Mutations in a minibinder against an F5/8 type C domain

Target, a eukaryotic F5/8 type C domain-containing protein (possibly one domain of it): MKNLAMPDNGGCIESFSSQYHHESRCLNLMNRDPCLVWFSHNLAPLPQHFIIKLQKLSQVKRVGIFIHGENNQNPKHIQIHVSSDGVSYTKVVDAEIEQRSGDYLYDICGLSSVVERVNIFDSNENTKPVEAQFVKFEFTENYGGSGVYVAKAYVFGL

Starting binder, 77 residues: SEKEQLEMIIKMLRRIKLKLMKAIRNIDKMIDILRKLDKGGDGEIEEMIRELKEIKAPLEKAYDKARELEQRAKRLL

Computed backbone of the complex, before any changes:
Amino acid sequence: MKNLAMPDNGGCIESFSSQYHHESRCLNLMNRDPCLVWFSHNLAPLPQHFIIKLQKLSQVKRVGIFIHGENNQNPKHIQIHVSSDGVSYTKVVDAEIEQRSGDYLYDICGLSSVVERVNIFDSNENTKPVEAQFVKFEFTENYGGSGVYVAKAYVFGL
Amino acid sequence: SEKEQLEMIIKMLRRIKLKLMKAIRNIDKMIDILRKLDKGGDGEIEEMIRELKEIKAPLEKAYDKARELEQRAKRLL
Repeated sequence: MKNLAMPDNGGCIESFSSQYHHESRCLNLMNRDPCLVWFSHNLAPLPQHFIIKLQKLSQVKRVGIFIHGENNQNPKHIQIHVSSDGVSYTKVVDAEIEQRSGDYLYDICGLSSVVERVNIFDSNENTKPVEAQFVKFEFTENYGGSGVYVAKAYVFGL
Repeated sequence: SEKEQLEMIIKMLRRIKLKLMKAIRNIDKMIDILRKLDKGGDGEIEEMIRELKEIKAPLEKAYDKARELEQRAKRLL
């Protein structure tokens, strides 16, 4: 599986709710350096989100984010939505995130959003992929900080 | 190799910048909260805001220096 969110595979940032400043811009999600992060604006209330547009309508199997660090600005609750047209979105992940550095990945199980966290190397043979070209990552809670930050977005598929 | 060592320094500087940015953002949030709580009392909230700005200033300076060093290290690659 490829990370369809990355520019090498035609992924791009479609839109975002806010960003703090130039050095923490949402475009940092397109950089492989884990220390280059998107920060939501520190005066903007939750929820905060970004939307990845894929090169083409794709079979999406596994989605998630990478968080680099343990801070009160770690996301605590994530919802991931998918769309074929960028207008009508369906929730495919609804999960709590630990206040820990790491990859938070979820295998898509059709239209069920009750999914378990997986590791990046886990087998994906039991997925029920969905067709999508847009993936929205929405963060509804943090651990008491001024917003949220994300180092990388994952959209694995074919 | 010299290239690998410079790349390690760049990664370390970026990590320092990230930690500083997290702290600076929280100070700004604390100031925002204090401004909303301030009802013109005995000046205690205004003094707390002043002291938070005094903490923030050296953090911003450290952030700018780390950015400058990162740029210099990248030019050596």

The site lay in the target's loops. It included the aromatic residues Tyr20, His21, Phe39 and Tyr149, the acidic Glu23 and Asp33, and the polar Asn42, Asn71, Asn72 and Gln73. The binder met it mainly with its first helix, helped by Tyr63 and Arg67 on the second. All structures and effects on binding described here were computed, not measured. Each design was compared with the working design, the best up to that point, initially the starting binder.

D28N changed the binder's Asp28, which hydrogen-bonded to the target's Asn42. Predicted binding was much weaker, and no reliable pose emerged. Asparagine has nearly the same shape but is neutral, so the charge or hydrogen-bonding pattern of the carboxylate may have mattered.

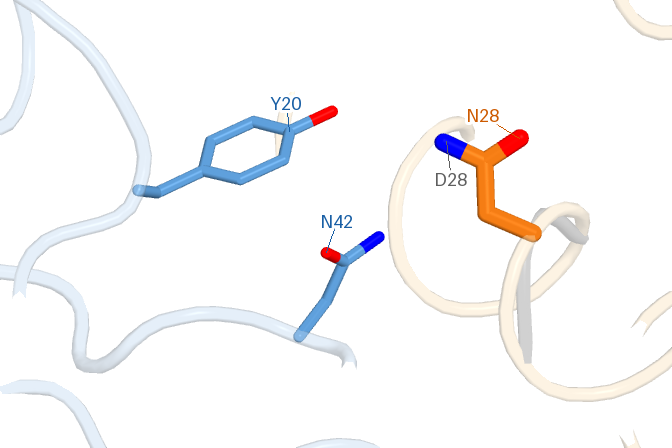
D28N laid onto the earlier pose, with the old side chain gray, the new one orange and the target's Tyr20 and Asn42 blue. Only one of the repeated predictions is pictured each time, with dashes for its possible hydrogen bonds; only those that persist from model to model count as bonds in the text.

In L18E/K22Q, the binder gave up Leu18, which lay against the target's Val37 and Phe39, and Lys22, which touched Phe39, Asn71 and Tyr149 and hydrogen-bonded to Tyr149 and the His68 backbone. The design underperformed badly in silico and could not be placed with confidence. Burying a charge against Val37 and Phe39 would be costly, though either mutation could have been responsible.

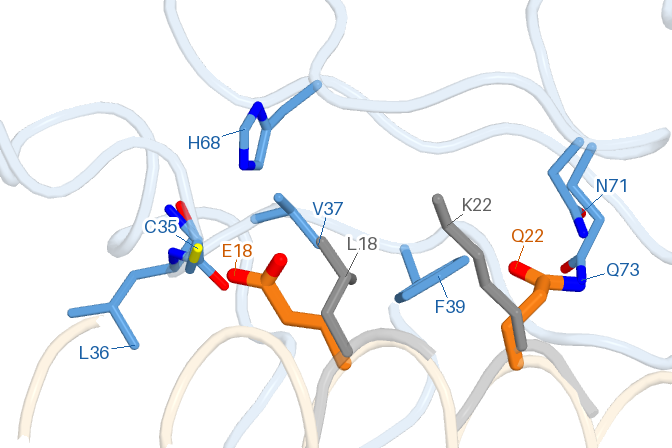
L18E/K22Q laid onto the earlier pose, with target residues including Val37, Phe39 and Asn71.

M21Y/K22L replaced the same lysine along with the binder's Met21, which rested on the target's Tyr20, His21 and Phe39. The pair was expected to reduce affinity sharply. The binding mode was uncertain. A rigid tyrosine may not have fitted where methionine could bend between rings, but the two effects could not be separated.

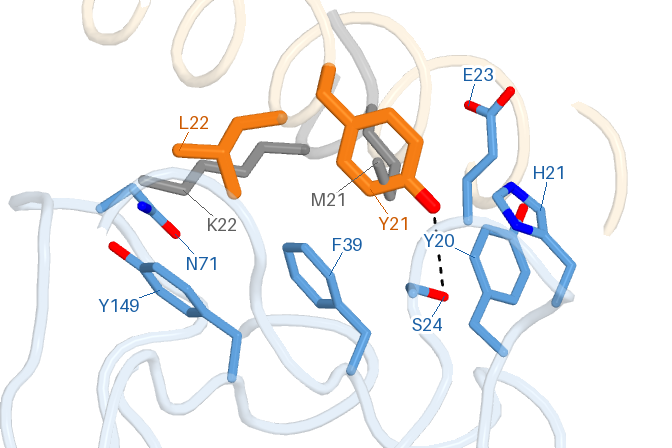
M21Y/K22L with target residues including Tyr20, His21, Phe39 and Tyr149.

N26Y altered the binder's Asn26, a hydrogen-bond partner of the target's Asn72 and Gln73. Predicted binding fell steeply, leaving no dependable model of the complex. A bulky ring probably could not reproduce the short amide's bonds to this polar loop.

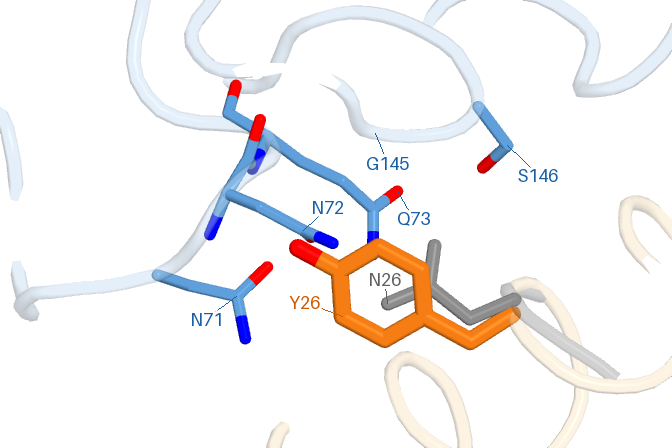
N26Y laid onto the earlier pose, near the target's Asn71, Asn72 and Gln73.

K22R/N26K changed both binder residues that faced the target's Asn71 to Gln73 stretch. This design fared far worse in silico, with no settled pose. Two long, positively charged side chains may have crowded the loop, although neither was tested alone.

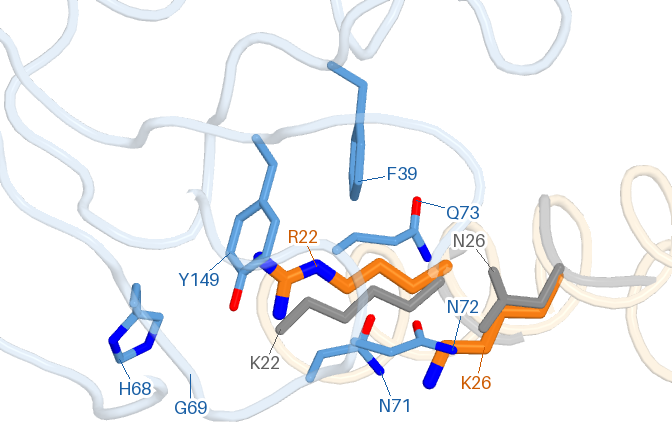
K22R/N26K laid onto the earlier pose, with target residues including Asn71, Asn72, Gln73 and Tyr149.

M21L exchanged only the binder's methionine against the target's Tyr20, His21 and Phe39. Predicted binding was greatly reduced, and the binder's placement was unreliable. Since leucine is also hydrophobic, shape was the likely issue: its branched end may not have fitted among the rings.

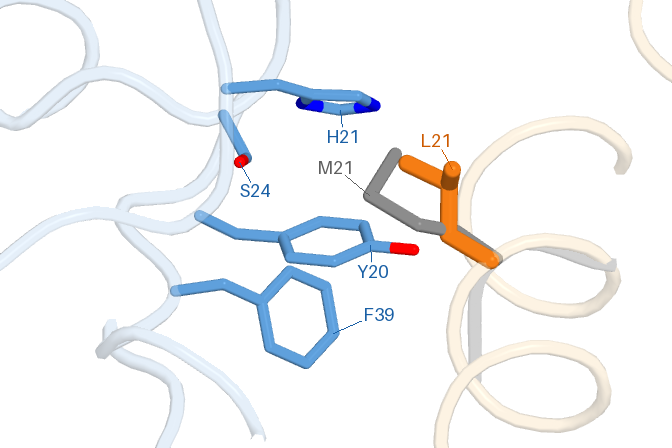
M21L laid onto the earlier pose, beside the target's Tyr20, His21, Ser24 and Phe39.

R15E/K22L replaced the binder's Arg15, which touched the target's Cys35, and Lys22, which lay by Phe39, Asn71 and Tyr149. It was expected to enhance affinity greatly and became the working design. Glu15 stayed on Cys35 and added a hydrogen bond to His68. Leu22 lost the lysine's side-chain hydrogen bonds but nestled against Phe39, Asn71, Gln73 and Tyr149, keeping its backbone bond to Gln73. The binder's Leu18 also reached His68 and Tyr149. Leucine plausibly suited this partly aromatic surface better than a charged group, although the credit belonged to the pair. The result also cast suspicion on the tyrosine in M21Y/K22L.

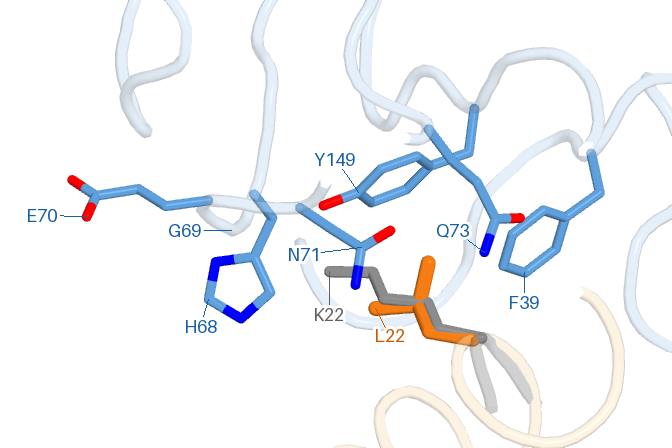
K22L with target residues including Phe39, Asn71, Gln73 and Tyr149.

K17M/R25K changed the binder's Lys17, salt-bridged to the target's Glu23, and Arg25, which lay on Tyr20, Phe39 and Asn42 and hydrogen-bonded to Gln73 and the backbones of Ser40 and Ser146. Predicted binding was much weaker. Met17 made no lasting contact, while Lys25 kept the arginine's partners and added hydrogen bonds. The lost salt bridge was a plausible cause, though the binder's Asp28 also traded Asn42 for Tyr20.

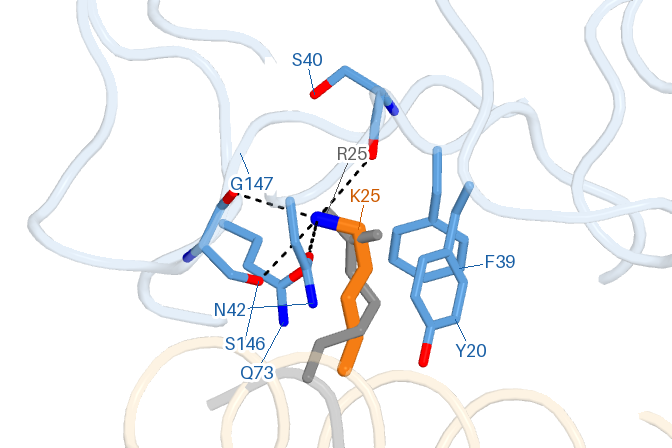
R25K with target residues including Tyr20, Phe39, Asn42 and Ser146.

R25A cut the same binder arginine back to a methyl group, removing the side chain that bonded to the target's Ser40, Gln73 and Ser146. It outperformed in silico and became the working design, now carrying R15E/K22L/R25A. Ala25 touched just Tyr20 and Phe39. Elsewhere on the binder, Met21 reached the target's Ser24 and Tyr63 bonded to His21, while Leu18 left Phe39 and His68, and Asn26 lost its bond to Gln73. A small residue may have let the helix settle more comfortably, outweighing the lost bonds.

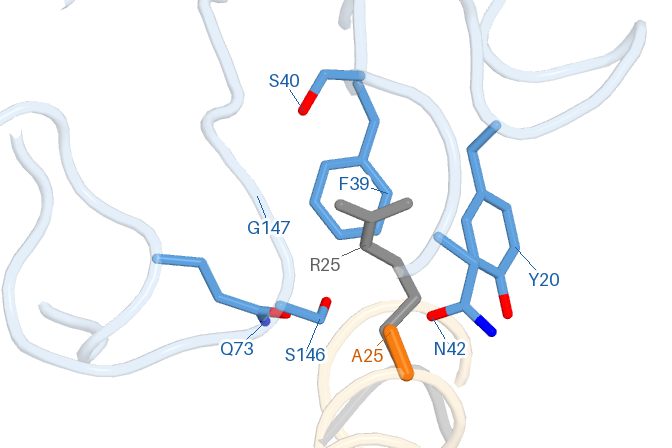
R25A with target residues including Tyr20, Phe39, Ser40 and Gln73.

M21A/K29R mutated the binder's Met21, now against the target's Tyr20, His21, Ser24 and Phe39, and Lys29, which lay on Leu43, Gly145 and Ser146. A large drop in affinity was predicted. Ala21 only grazed the aromatic residues, and Arg29 kept just Ser146. An underfilled space among the rings was a likely contributor, alongside the reduced contact at position 29.

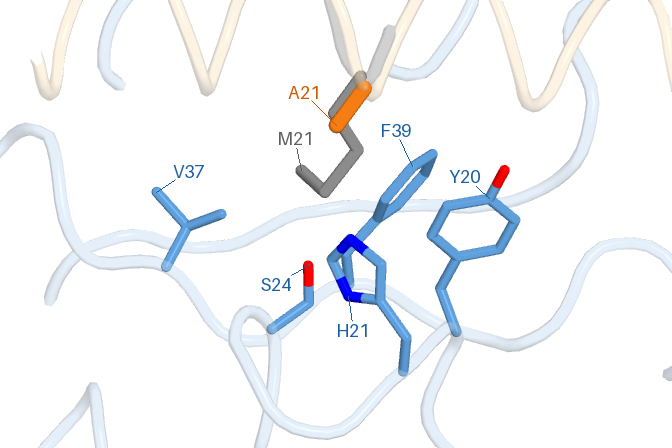
M21A with target residues including Tyr20, His21 and Phe39.

E15D/I24V shortened the binder's Glu15, which touched the target's Cys35 and bonded to His68, and Ile24, which only brushed Tyr20. Predicted binding was essentially unchanged, and the working design was kept. Asp15 retained Cys35 without the His68 bond, and Val24 remained marginal. Unless the two effects cancelled, that hydrogen bond contributed little.

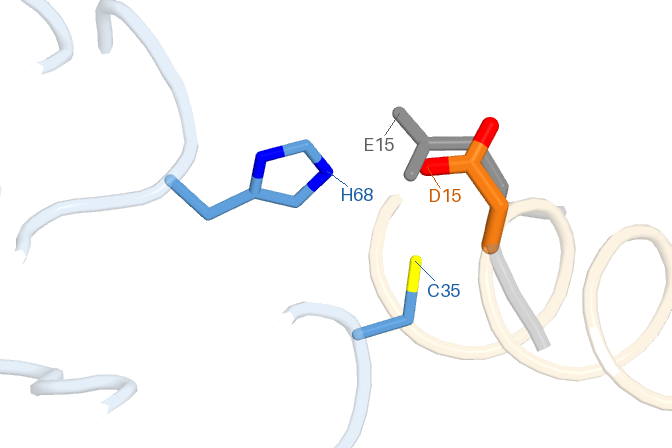
E15D beside the target's Cys35 and His68.

E15M/Y63K replaced that glutamate together with the binder's Tyr63, which hydrogen-bonded to the target's His21 and Glu23. The design underperformed by a wide margin in silico. Met15 lay against Cys35 and His68, while Lys63 formed a salt bridge with Glu23 but lost His21. The new charge pair may have been a poor substitute for the tyrosine, though losing the acid at 15 could also have counted.

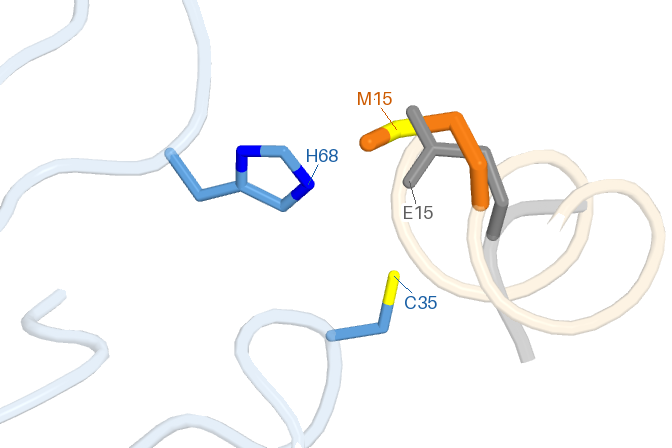
E15M beside the target's Cys35 and His68.

L22D put an acid in place of the binder's Leu22, which sat against the target's Phe39, Asn71, Gln73 and Tyr149. Predicted binding was strongly reduced. Asp22 made a hydrogen bond to Gln73 but none of the leucine's packing. A short, charged side chain probably left the aromatic surface uncovered and was costly to shield from water.

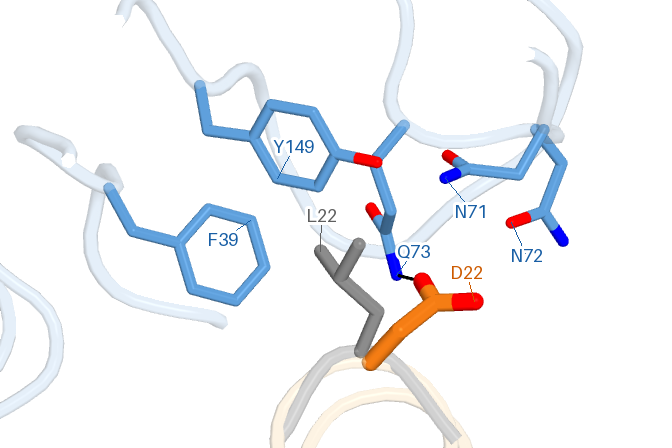
L22D with target residues including Phe39, Gln73 and Tyr149.

E15T/M21I introduced beta-branched residues at the binder's Glu15, by the target's Cys35 and His68, and Met21, by Tyr20, His21, Ser24 and Phe39. It was expected to reduce affinity. Thr15 scarcely reached Cys35, and Ile21 kept His21 and Phe39 but lost Tyr20 and Ser24. Shorter reach at either position could have explained the decline.

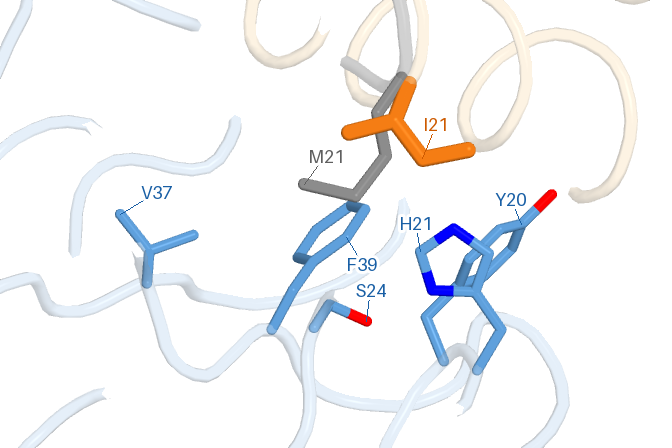
M21I with target residues including Tyr20, His21, Ser24 and Phe39.

L22E/A25L changed the binder's Leu22, on the target's Phe39 and Tyr149, and Ala25, on Tyr20 and Phe39. Predicted binding was far weaker, and no trustworthy pose was found. An acid at 22 echoed L22D, and the leucine at 25 may have added crowding.

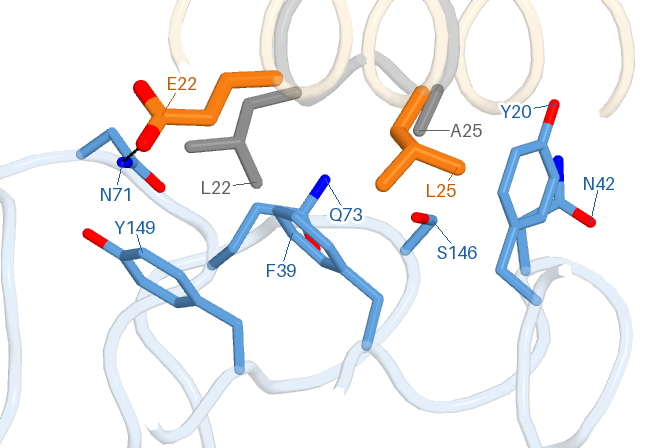
L22E/A25L laid out among target residues including Tyr20, Phe39 and Tyr149.

A25V enlarged only the binder's alanine against the target's Tyr20 and Phe39. It underperformed in silico. Val25 gained Asn42 and Gln73, but the binder's Met21 lost Ser24, and Leu22 lost Phe39 and its backbone bond to Gln73. Bulk close to the backbone may have nudged the helix away, so that more contact here cost its neighbors theirs.

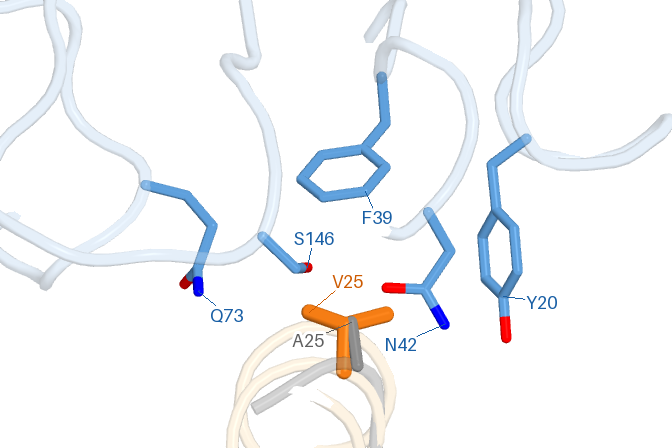
A25V with target residues including Tyr20, Phe39, Asn42 and Gln73.

L22I swapped the binder's leucine, which touched the target's Phe39, Asn71, Gln73 and Tyr149, for its isomer. Affinity was expected to fall sharply. Ile22 retained only Asn71 and Tyr149. The binder's Ala25 lost Tyr20, Tyr63 lost His21, and Glu70 came close to the target's like-charged Glu23. Moving the branch toward the backbone apparently shifted the whole fit.

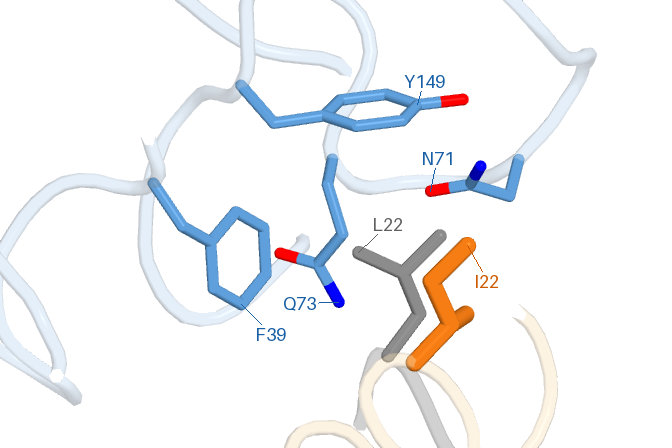
L22I with the target's Phe39, Asn71, Gln73 and Tyr149.

E15R/Y63A restored the binder's original arginine in place of Glu15, by the target's Cys35 and His68, and truncated Tyr63, the partner of His21 and Glu23. Predicted binding was reduced. Arg15 still touched Cys35 and bonded to His68, whereas Ala63 had no stable contact. This pointed toward the missing tyrosine, without excluding an effect of the reversed charge at 15.

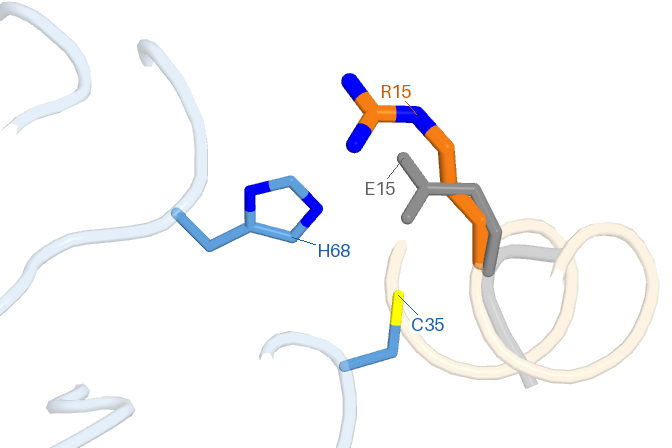
E15R beside the target's Cys35 and His68.

The best design overall carried R15E/K22L/R25A. Its interface was modelled with confidence, and its predicted binding was much stronger than that of the starting binder.

Final binder: SEKEQLEMIIKMLREIKLKLMLAIANIDKMIDILRKLDKGGDGEIEEMIRELKEIKAPLEKAYDKARELEQRAKRLL

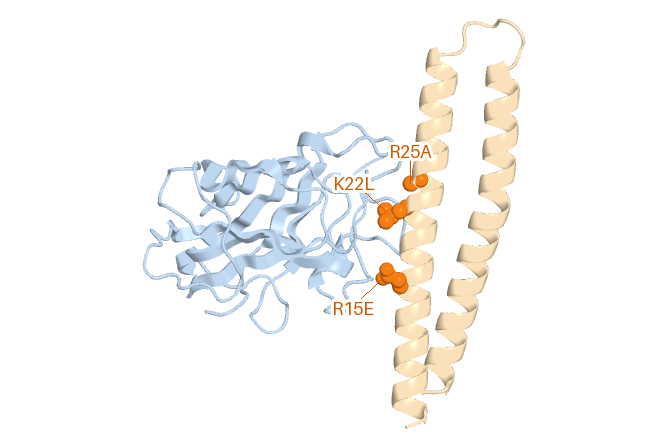
The final complex, with the target pale blue, the binder pale orange and the side chains that differ from the start as orange spheres.

The predictions favored a closely fitted hydrophobic center at binder positions 21, 22 and 25. Position 21 did best with flexible, unbranched methionine among the target's Tyr20, His21 and Phe39. Position 22 preferred leucine against Phe39 and Tyr149, and position 25 preferred alanine to arginine or valine. The binder's Leu18, on the target's Val37, stayed in every favored design, though it was never changed alone.

Around this center, the predictions favored keeping the binder's Asn26 for the target's Asn72 and Asp28 for Asn42. Evidence from paired mutations also supported Lys17 by the target's Glu23, Tyr63 by His21 and Glu23, and Lys29 by Leu43. Binder position 15 accepted either acid, and 24 appeared to tolerate valine. The binder's Arg14 and Arg67, salt-bridged to the target's Asp33 and Glu23, went untested. The changes to avoid were an acid at 22, a ring at 26, loss of the charge at 28, and seemingly conservative swaps that altered branching at 21, 22 or 25.